Minibinder designs against BnaA08g20020D

The target is the BnaA08g20020D protein from Brassiceae, possibly a single domain of it.

Target sequence: MSSRRSSRSRQSGSSRISDDQISDLVTKLQHLIPELRRRRSDKVSASKVLQETCNYIRNLHREVDDLSDRLSELLASTDDDSAEAAIIRSLLNY

Starting binder: MEEIIKELLKYLREVLKKAESLEDQIKRLRKKNDTDDPAKREAIFEILEAAASRVRILRQSVEFLEEVLED

Computed backbone of the complex, before any changes:
């Protein structure tokens, strides 16, 4: 049983995640995340809900980074010592 | 449970800040590049519209998770 200590050493006593608390959280998250709304709520585990929530947030992060990359690519389309390049540099320094 | 949601909220708020910064940068670019050709102007507008949409979604998600933590 020594492995128990190393894997859960920072549980910290007074706060314990129960299945009831997780189930309530799962229900609330299902209304937020469309992919989870399509699932039958009586069959979804808390671990799966948390995984899908992380995936949802990670996807939003990826979409924002993709938009930033698209903007950078658009601005680089005329990347020379032109007045346009100077304007772009001024906007980035702002 | 609450600890996990708090960590997700922290991460989600960082993504929101990135999206808001991107939206602001694009708005400034539009105002300074009135001499661009129409195709480039349209592309910038499409990116702005997408960024604004992501900001709205992120704010709604943040507000929802904050309400979950209050309950």
């Amino acid at each position: 049983m020594s492995s128990r200590r190393s894997s859960r050493s920072r549980q910290s006593g007074s706060s314990r995640i129960s299945d009831d608390q997780i189930s309530d959280l799962v229900t609330k998250l299902q209304h937020l995340i469309p992919e989870l709304r399509r699932r039958r709520s009586d069959k979804v585990s808390a671990s799966k809900v948390l995984q899908e929530t992380c995936n949802y947030i990670r996807n939003l992060h990826r979409e924002v980074d993709d938009l930033s990359d698209r903007l950078s690519e658009l601005l680089a389309s005329t990347d020379d010592d032109s007045a346009e390049a100077a304007i772009i540099r001024s906007l980035l320094n702002y | 449970m609450e600890e996990i949601i708090k960590e997700l909220l922290k991460y989600l708020r960082e993504v929101l800040k990135k999206a808001e910064s991107l939206e602001d940068q694009i708005k400034r670019l539009r105002k300074k590049n009135d001499t661009d050709d129409p195709a480039k102007r349209e592309a910038i507008f499409e990116i702005l519209e997408a960024a604004a949409s992501r900001v709205r979604i992120l704010r709604q998600s943040v507000e929802f998770l904050e309400e979950v933590l209050e309950d």

All structures and outcomes below came from a structural model and are plausible predictions that no experiment has checked.

Design 1. Y11V/L29M/D36M scored level with the starting binder, which remained the parent. In the binder's first helix, V11 still met target I57 but gave up the tyrosine's packing and hydrogen bond with target H61. Further along, the flexible M29 added target L71 and I88 to the leucine's contact with L75, while loop position 36 stayed off the target. A loss and a gain may have cancelled.

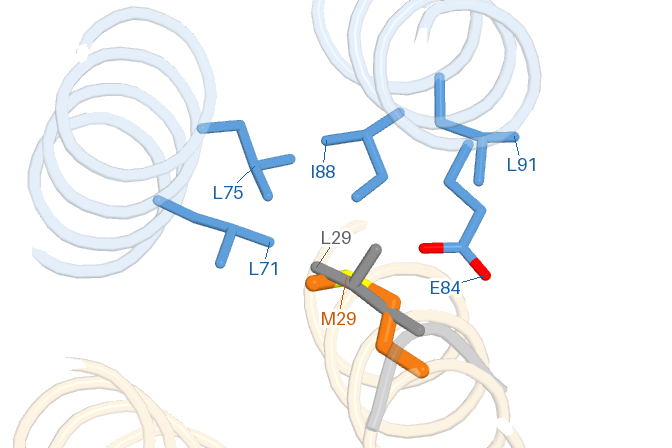
L29M beside target L71, L75, E84, I88 and L91, with the old side chain gray, the new one orange and target residues blue. Throughout, dashed lines are the polar contacts of just the one model drawn; the text counts only contacts that most of the models share.

Design 2. Y11W ranked higher than the parent and replaced it. Like the tyrosine, the tryptophan lay against target I57 and hydrogen-bonded to H61, but its packing shifted from H61 to R58. The larger ring probably covered more of the target helix while still offering a polar group to the histidine. Elsewhere, binder K32 came into contact with target E84.

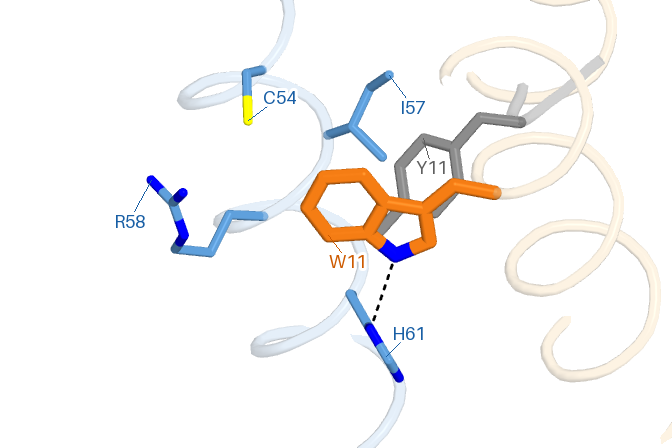
Y11W with target C54, I57, R58 and H61.

Design 3. K18Q left the ranking essentially unchanged and was not kept. The first-helix lysine had rested on target V64 and formed a salt bridge with D65, whereas the neutral glutamine only grazed H61, V64 and D65. That salt bridge apparently contributed little, as is common for charge pairs exposed to water.

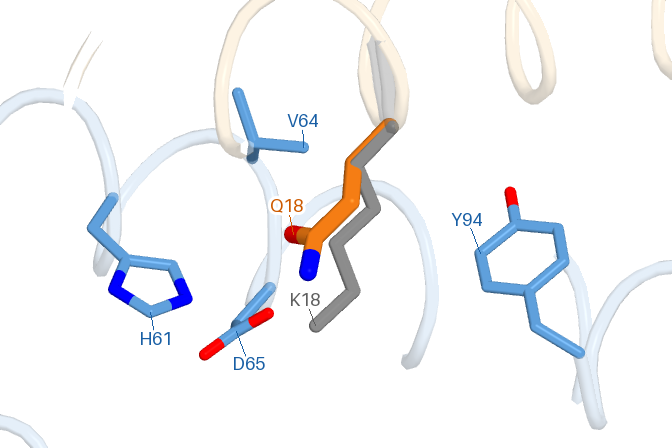
K18Q near target H61, V64, D65 and Y94, with the old binder overlaid on the new pose.

Design 4. V15T scored below the parent. Threonine is about the size of valine and still touched target H61, but the hydrogen bond from binder W11, one helical turn away, to that histidine disappeared. A hydroxyl in place of a methyl may have disturbed the nonpolar surroundings that positioned H61. V15 stayed.

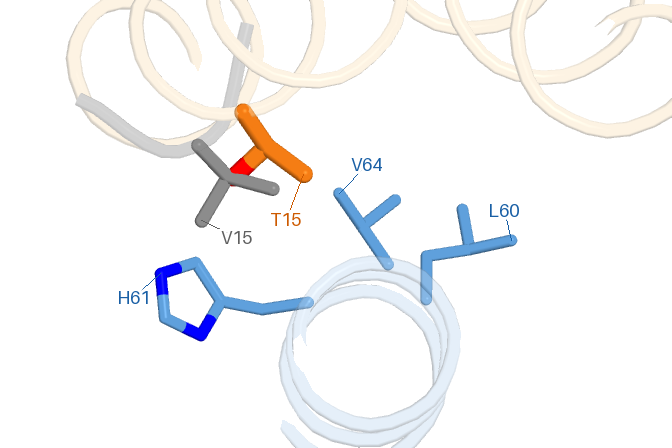
V15T with target L60, H61 and V64.

Design 5. K18Q/I47H/R54E ranked far lower, and the model could not place the binder reliably. In the parent's second helix, I47 had nestled against target R70 and L71, and R54 had formed a salt bridge with E63. Since K18Q alone had been neutral, suspicion fell on the other swaps, which put a polar ring on a greasy patch and a negative charge opposite a glutamate.

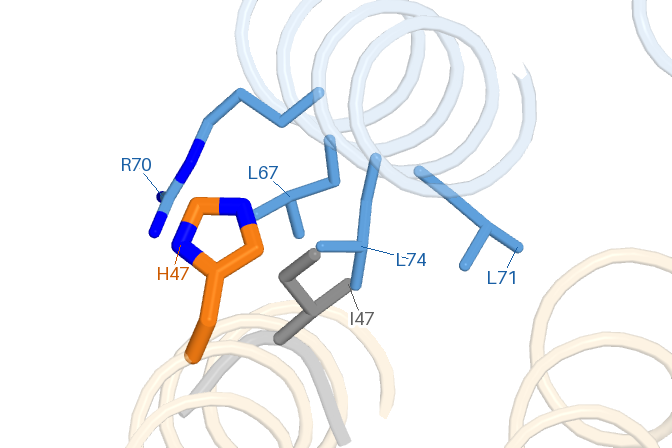
I47H with target L67, R70, L71 and L74, the variant overlaid on the earlier design's pose.

Design 6. L22Y was neither superior nor inferior by the score, so the parent stood. The first-helix leucine had contacted target L67 and S68. Tyrosine kept S68 and reached V64 and L92, but both it and binder A50 lost touch with L67. The site seemed to have room for a ring, at the price of trading one hydrophobic contact for another.

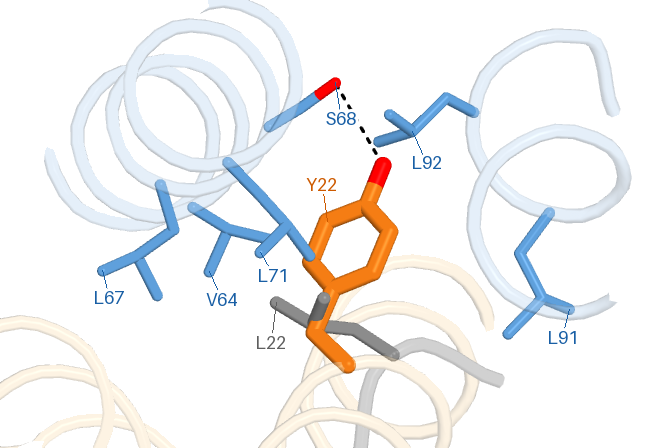
L22Y among target V64, L67, S68, L71, L91 and L92.

Design 7. E2S/I4N/F64Y scored far below the parent and yielded no dependable complex. Binder E2 had only skimmed target I17, but I4 had sat against target L50 and F64, late in the second helix, against target L32. Adding polar groups at both leucine-facing sites plausibly made them costlier to bury, though no single swap could be blamed.

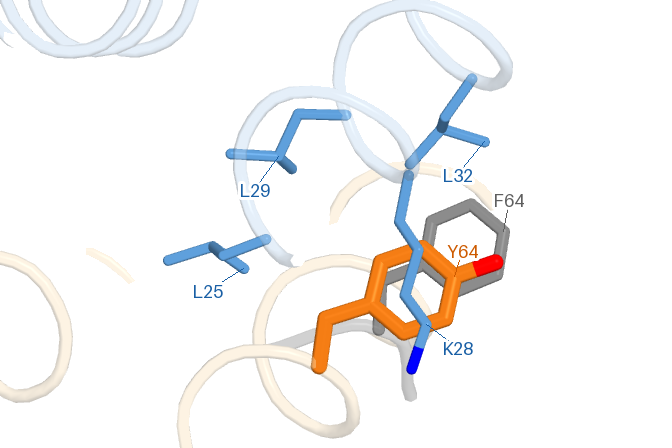
F64Y with target L25, K28, L29 and L32.

Design 8. R28E/F64A/V68A ranked alongside the parent and was set aside. Binder position 28 had no lasting partner with either charge. A64 touched target K28 instead of L32, A68 preserved the valine's contact with target L25, and binder K32 left target E84. In this combination, the end of the second helix evidently managed without a large ring.

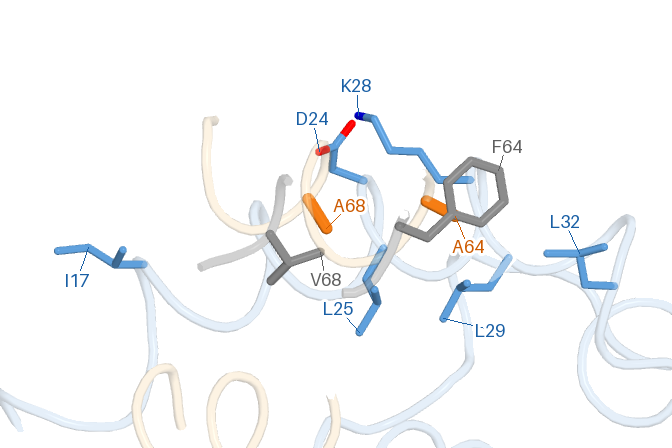
F64A/V68A with target I17, D24, L25, K28, L29 and L32.

Design 9. E2Q/K40M/I57F was inferior by the score and was dropped. Binder Q2 lost a faint contact with target I17, while M40, early in the second helix, added target L74 to T78. Binder I57 had fitted against target L60, but phenylalanine merely brushed Y56 and L60. The W11 hydrogen bond to target H61 also went, as did the contacts of binder I26 with target L71 and binder K32 with target E84. A poorly seated ring may have shifted the helices.

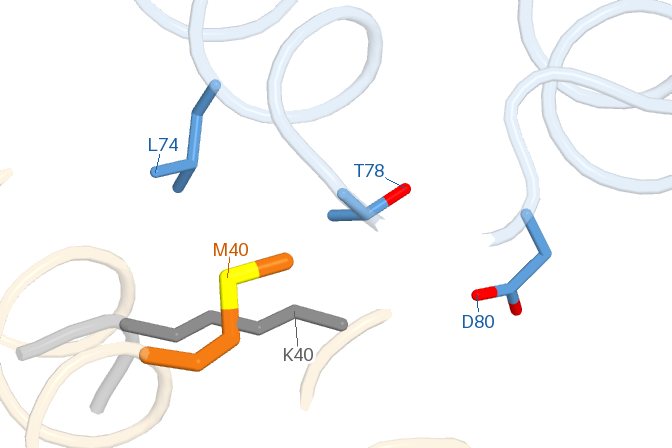
K40M with target L74, T78 and D80.

Design 10. A51V made no real difference to the score, and the parent was retained. In the middle of the second helix, valine turned the alanine's marginal contact with target L67 into proper packing. The extra methyl groups fitted, but with that leucine already met by binder L22 and A50, they may have had little to add.

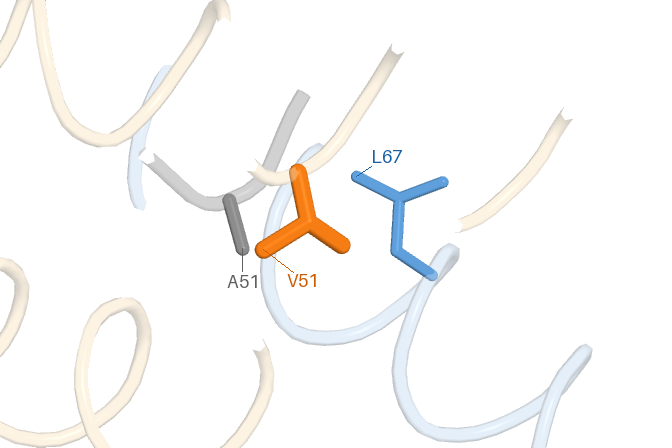
A51V facing target L67.

Design 11. E2D/F64M/L65A ranked far below the parent, with the binder's position left uncertain. Of the old binder residues, E2 had been at the fringe of target I17, F64 had contacted target L32 and L65 had no regular partner. These contacts did not explain the drop, particularly as alanine had been tolerated at position 64. L65 may have supported the binder's own fold.

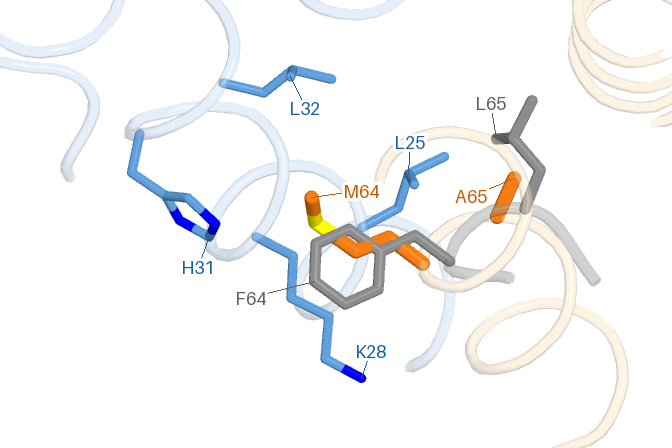
F64M/L65A with target L25, K28, H31 and L32.

Design 12. L8P/S61L/E70S scored lower and was not adopted. Binder L8 had spanned target T53, C54 and I57, whereas proline reached only C54 and probably strained the first helix. In the second helix, L61 exchanged the serine's hydrogen bond to target Y56 for packing with Y56 and L32. Position 70 stayed unengaged. Binder I57 gained target Y56 and F64 moved from target L32 to L25 and L29, while binder M1 and K40 lost target L50 and T78, respectively. Proline was the likeliest liability, although it was not tested alone.

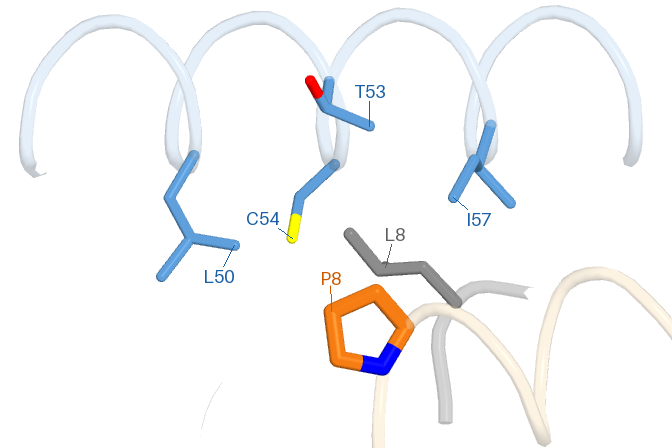
L8P with target L50, T53, C54 and I57.

Design 13. L29F/I47D/I57Y ranked lower than the parent, which was kept. Binder F29 spread over target L71, L74, L75 and T78, where leucine had met L75 and I88. D47 formed a salt bridge with target R70 and touched L67, but surrendered L71. Binder Y57 left target L60 and scarcely reached Y56, echoing the phenylalanine in design 9. The new contacts apparently did not make up for the two isoleucines.

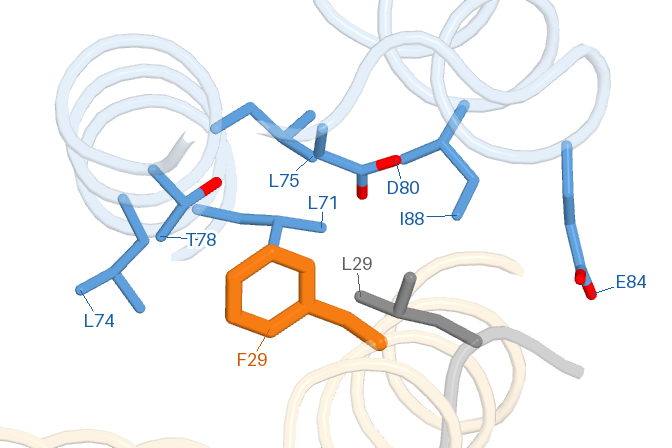
L29F among target L71, L74, L75, T78, D80, E84 and I88.

Design 14. L8Q/K32R/E67M was far inferior by the score, and no trustworthy binding arrangement emerged. Glutamine put an amide where binder L8 had covered target T53, C54 and I57, a largely nonpolar patch likely to disfavor it. The other swaps altered binder K32, which had leaned on target E84, and binder E67, at the edge of target K28, so the cause remained unresolved.

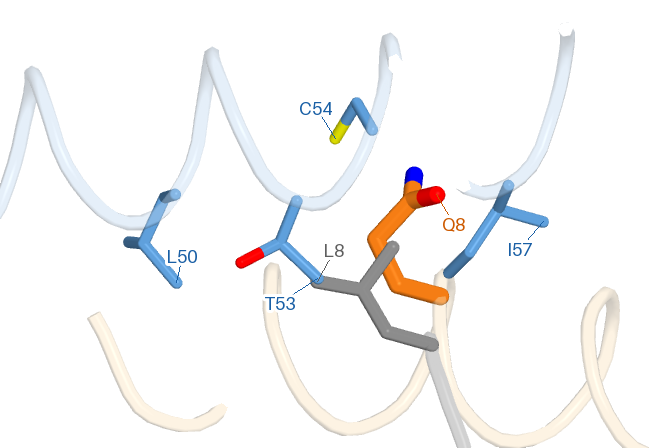
L8Q with target L50, T53, C54 and I57.

Design 15. R54F/I57M/Q60M fell far below the parent in the ranking and could not be positioned with confidence. These second-helix swaps removed the R54 salt bridge to target E63, replaced the branched isoleucine on target L60 with a floppier chain, and changed a glutamine just within reach of target L32. As in design 5, losing the arginine may have mattered, and greater hydrophobicity did not compensate.

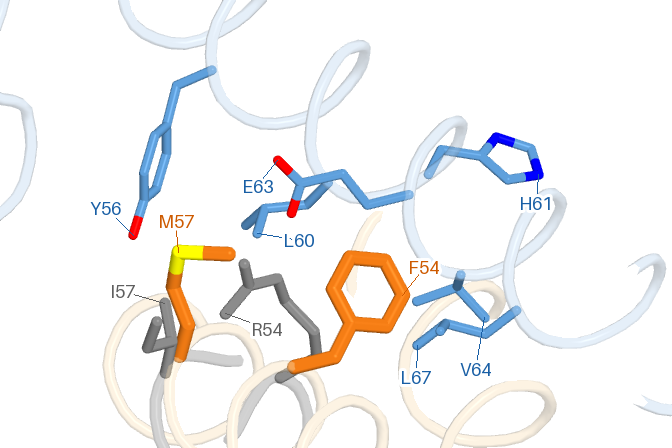
R54F/I57M with target Y56, L60, H61, E63, V64 and L67, the variant overlaid on the earlier design's pose.

Design 16. K18Q/I26G/S61L scored above the parent and became the new one. Q18 again gave up the salt bridge to target D65, and G26 retained only a trace of the isoleucine's contact with target L71. As in design 12, L61 replaced a hydrogen bond with packing against target L32 and Y56, and binder I57 gained Y56. Binder R54 and L65 also picked up target V64 and L25, while binder M1, I4 and L8 lost target I17, L50 and T53, respectively. Better hydrophobic coverage around position 61 was a reasonable explanation, but no variant separated S61L from I26G here.

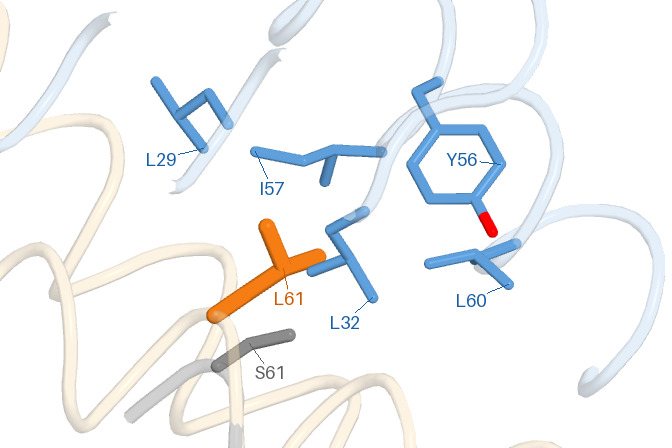
S61L with target L29, L32, Y56, I57 and L60.

Design 17. V15S/Q18M/K32N ranked lower than this new parent and was discarded. Binder S15 hydrogen-bonded to target H61 while W11 lost its own bond to it, a loss also seen with threonine in design 4. M18 settled against target H61, V64 and D65, binder L22 gained target S68, and N32 lost the lysine's hydrogen bond to target S82. The recurrence suggested that a hydroxyl at position 15 interferes with the tryptophan's pairing.

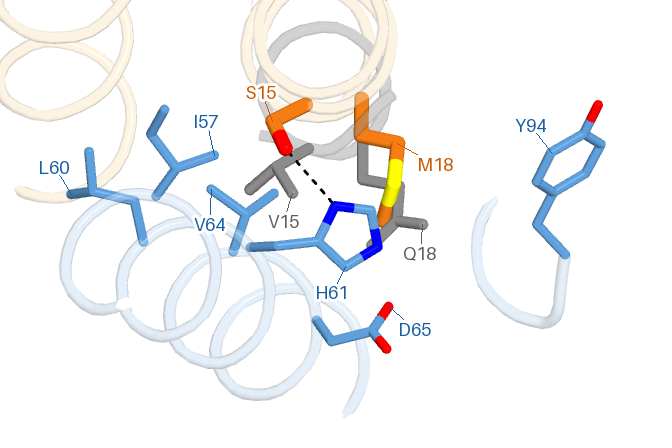
Q18M/V15S with target I57, L60, H61, V64, D65 and Y94.

Design 18. R28H/L58Y/E67G scored far lower, leaving the model unsure where the binder belonged. Binder R28 had hardly engaged target E84, but in the second helix L58 had lain against target L60 and E67 had formed a salt bridge with target K28. Tyrosine may have crowded the leucine's site, while glycine removed the charge and could have loosened the helix.

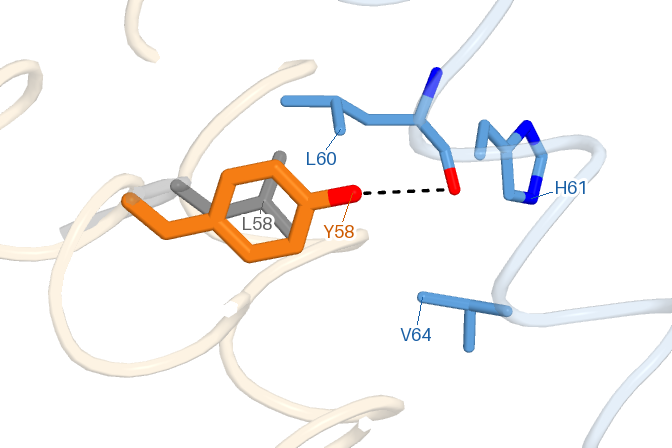
L58Y with target L60, H61 and V64.

Design 19. A51V/V68A/D71N was superior by the score and was carried forward. V51 again firmed up the contact with target L67. A68 let go of target I17 but kept L25 and its backbone hydrogen bond to Q21, and the terminal N71 grazed target R16 instead of Q21. Binder L22 gained target S68, while binder I47 lost target L67 and binder E46 lost its salt bridge to target R70. A51V alone and V68A in combination had been neutral on an earlier parent, so the gain could reflect D71N, the new background or the swaps together. The contacts did not settle it.

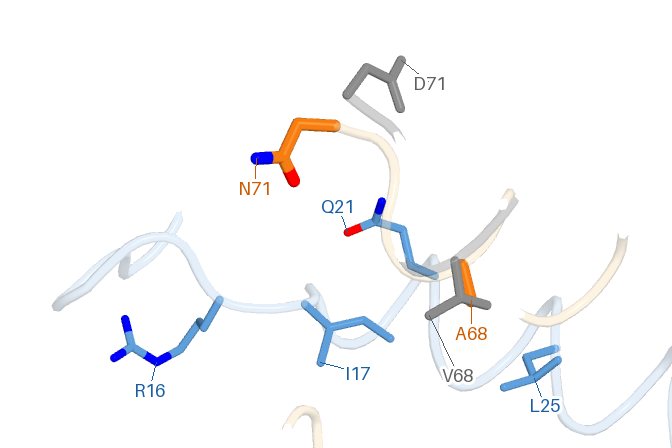
V68A/D71N with target R16, I17, Q21 and L25.

Design 19 was the best overall. It carried Y11W/K18Q/I26G/A51V/S61L/V68A/D71N, ranked far higher than the starting binder and had a confidently predicted interface.

Final binder: MEEIIKELLKWLREVLKQAESLEDQGKRLRKKNDTDDPAKREAIFEILEAVASRVRILRQLVEFLEEALEN

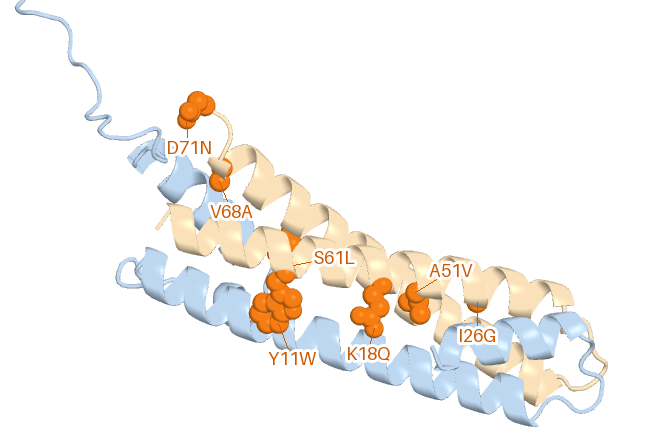
The final complex, with the target pale blue, the binder pale orange and side chains that differ from the start as orange spheres.

The predictions favored two binder helices covering the target's hydrophobic stripe from C54 to L75, together with the patch around its L25 and L32. On the first helix, that meant leucine at position 8 against target C54 and I57, tryptophan at 11 for packing and a hydrogen bond to target H61, and nonpolar valine at 15. Position 11 was the only site where a lone swap raised the ranking. Position 18 did not need a charge, and 22 accepted leucine or tyrosine.

On the second helix, the favored designs kept isoleucine at 47 against target R70 and L71, arginine at 54 opposite target E63, and isoleucine at 57 and leucine at 58 on target L60. The best also had valine at 51 on target L67, leucine at 61 against target L32 and Y56, and glutamate at 67 paired with target K28. Most of this evidence came from combined swaps and is less certain.

The predictions argued against a hydroxyl at binder position 15 and, more tentatively, against proline or polar residues at 8, polar residues at 4 or 47, aromatic rings at 57 or 58, and replacing R54 or E67. Well-fitted aliphatic side chains generally seemed to serve better than added bulk or a new salt bridge at a hydrophobic site.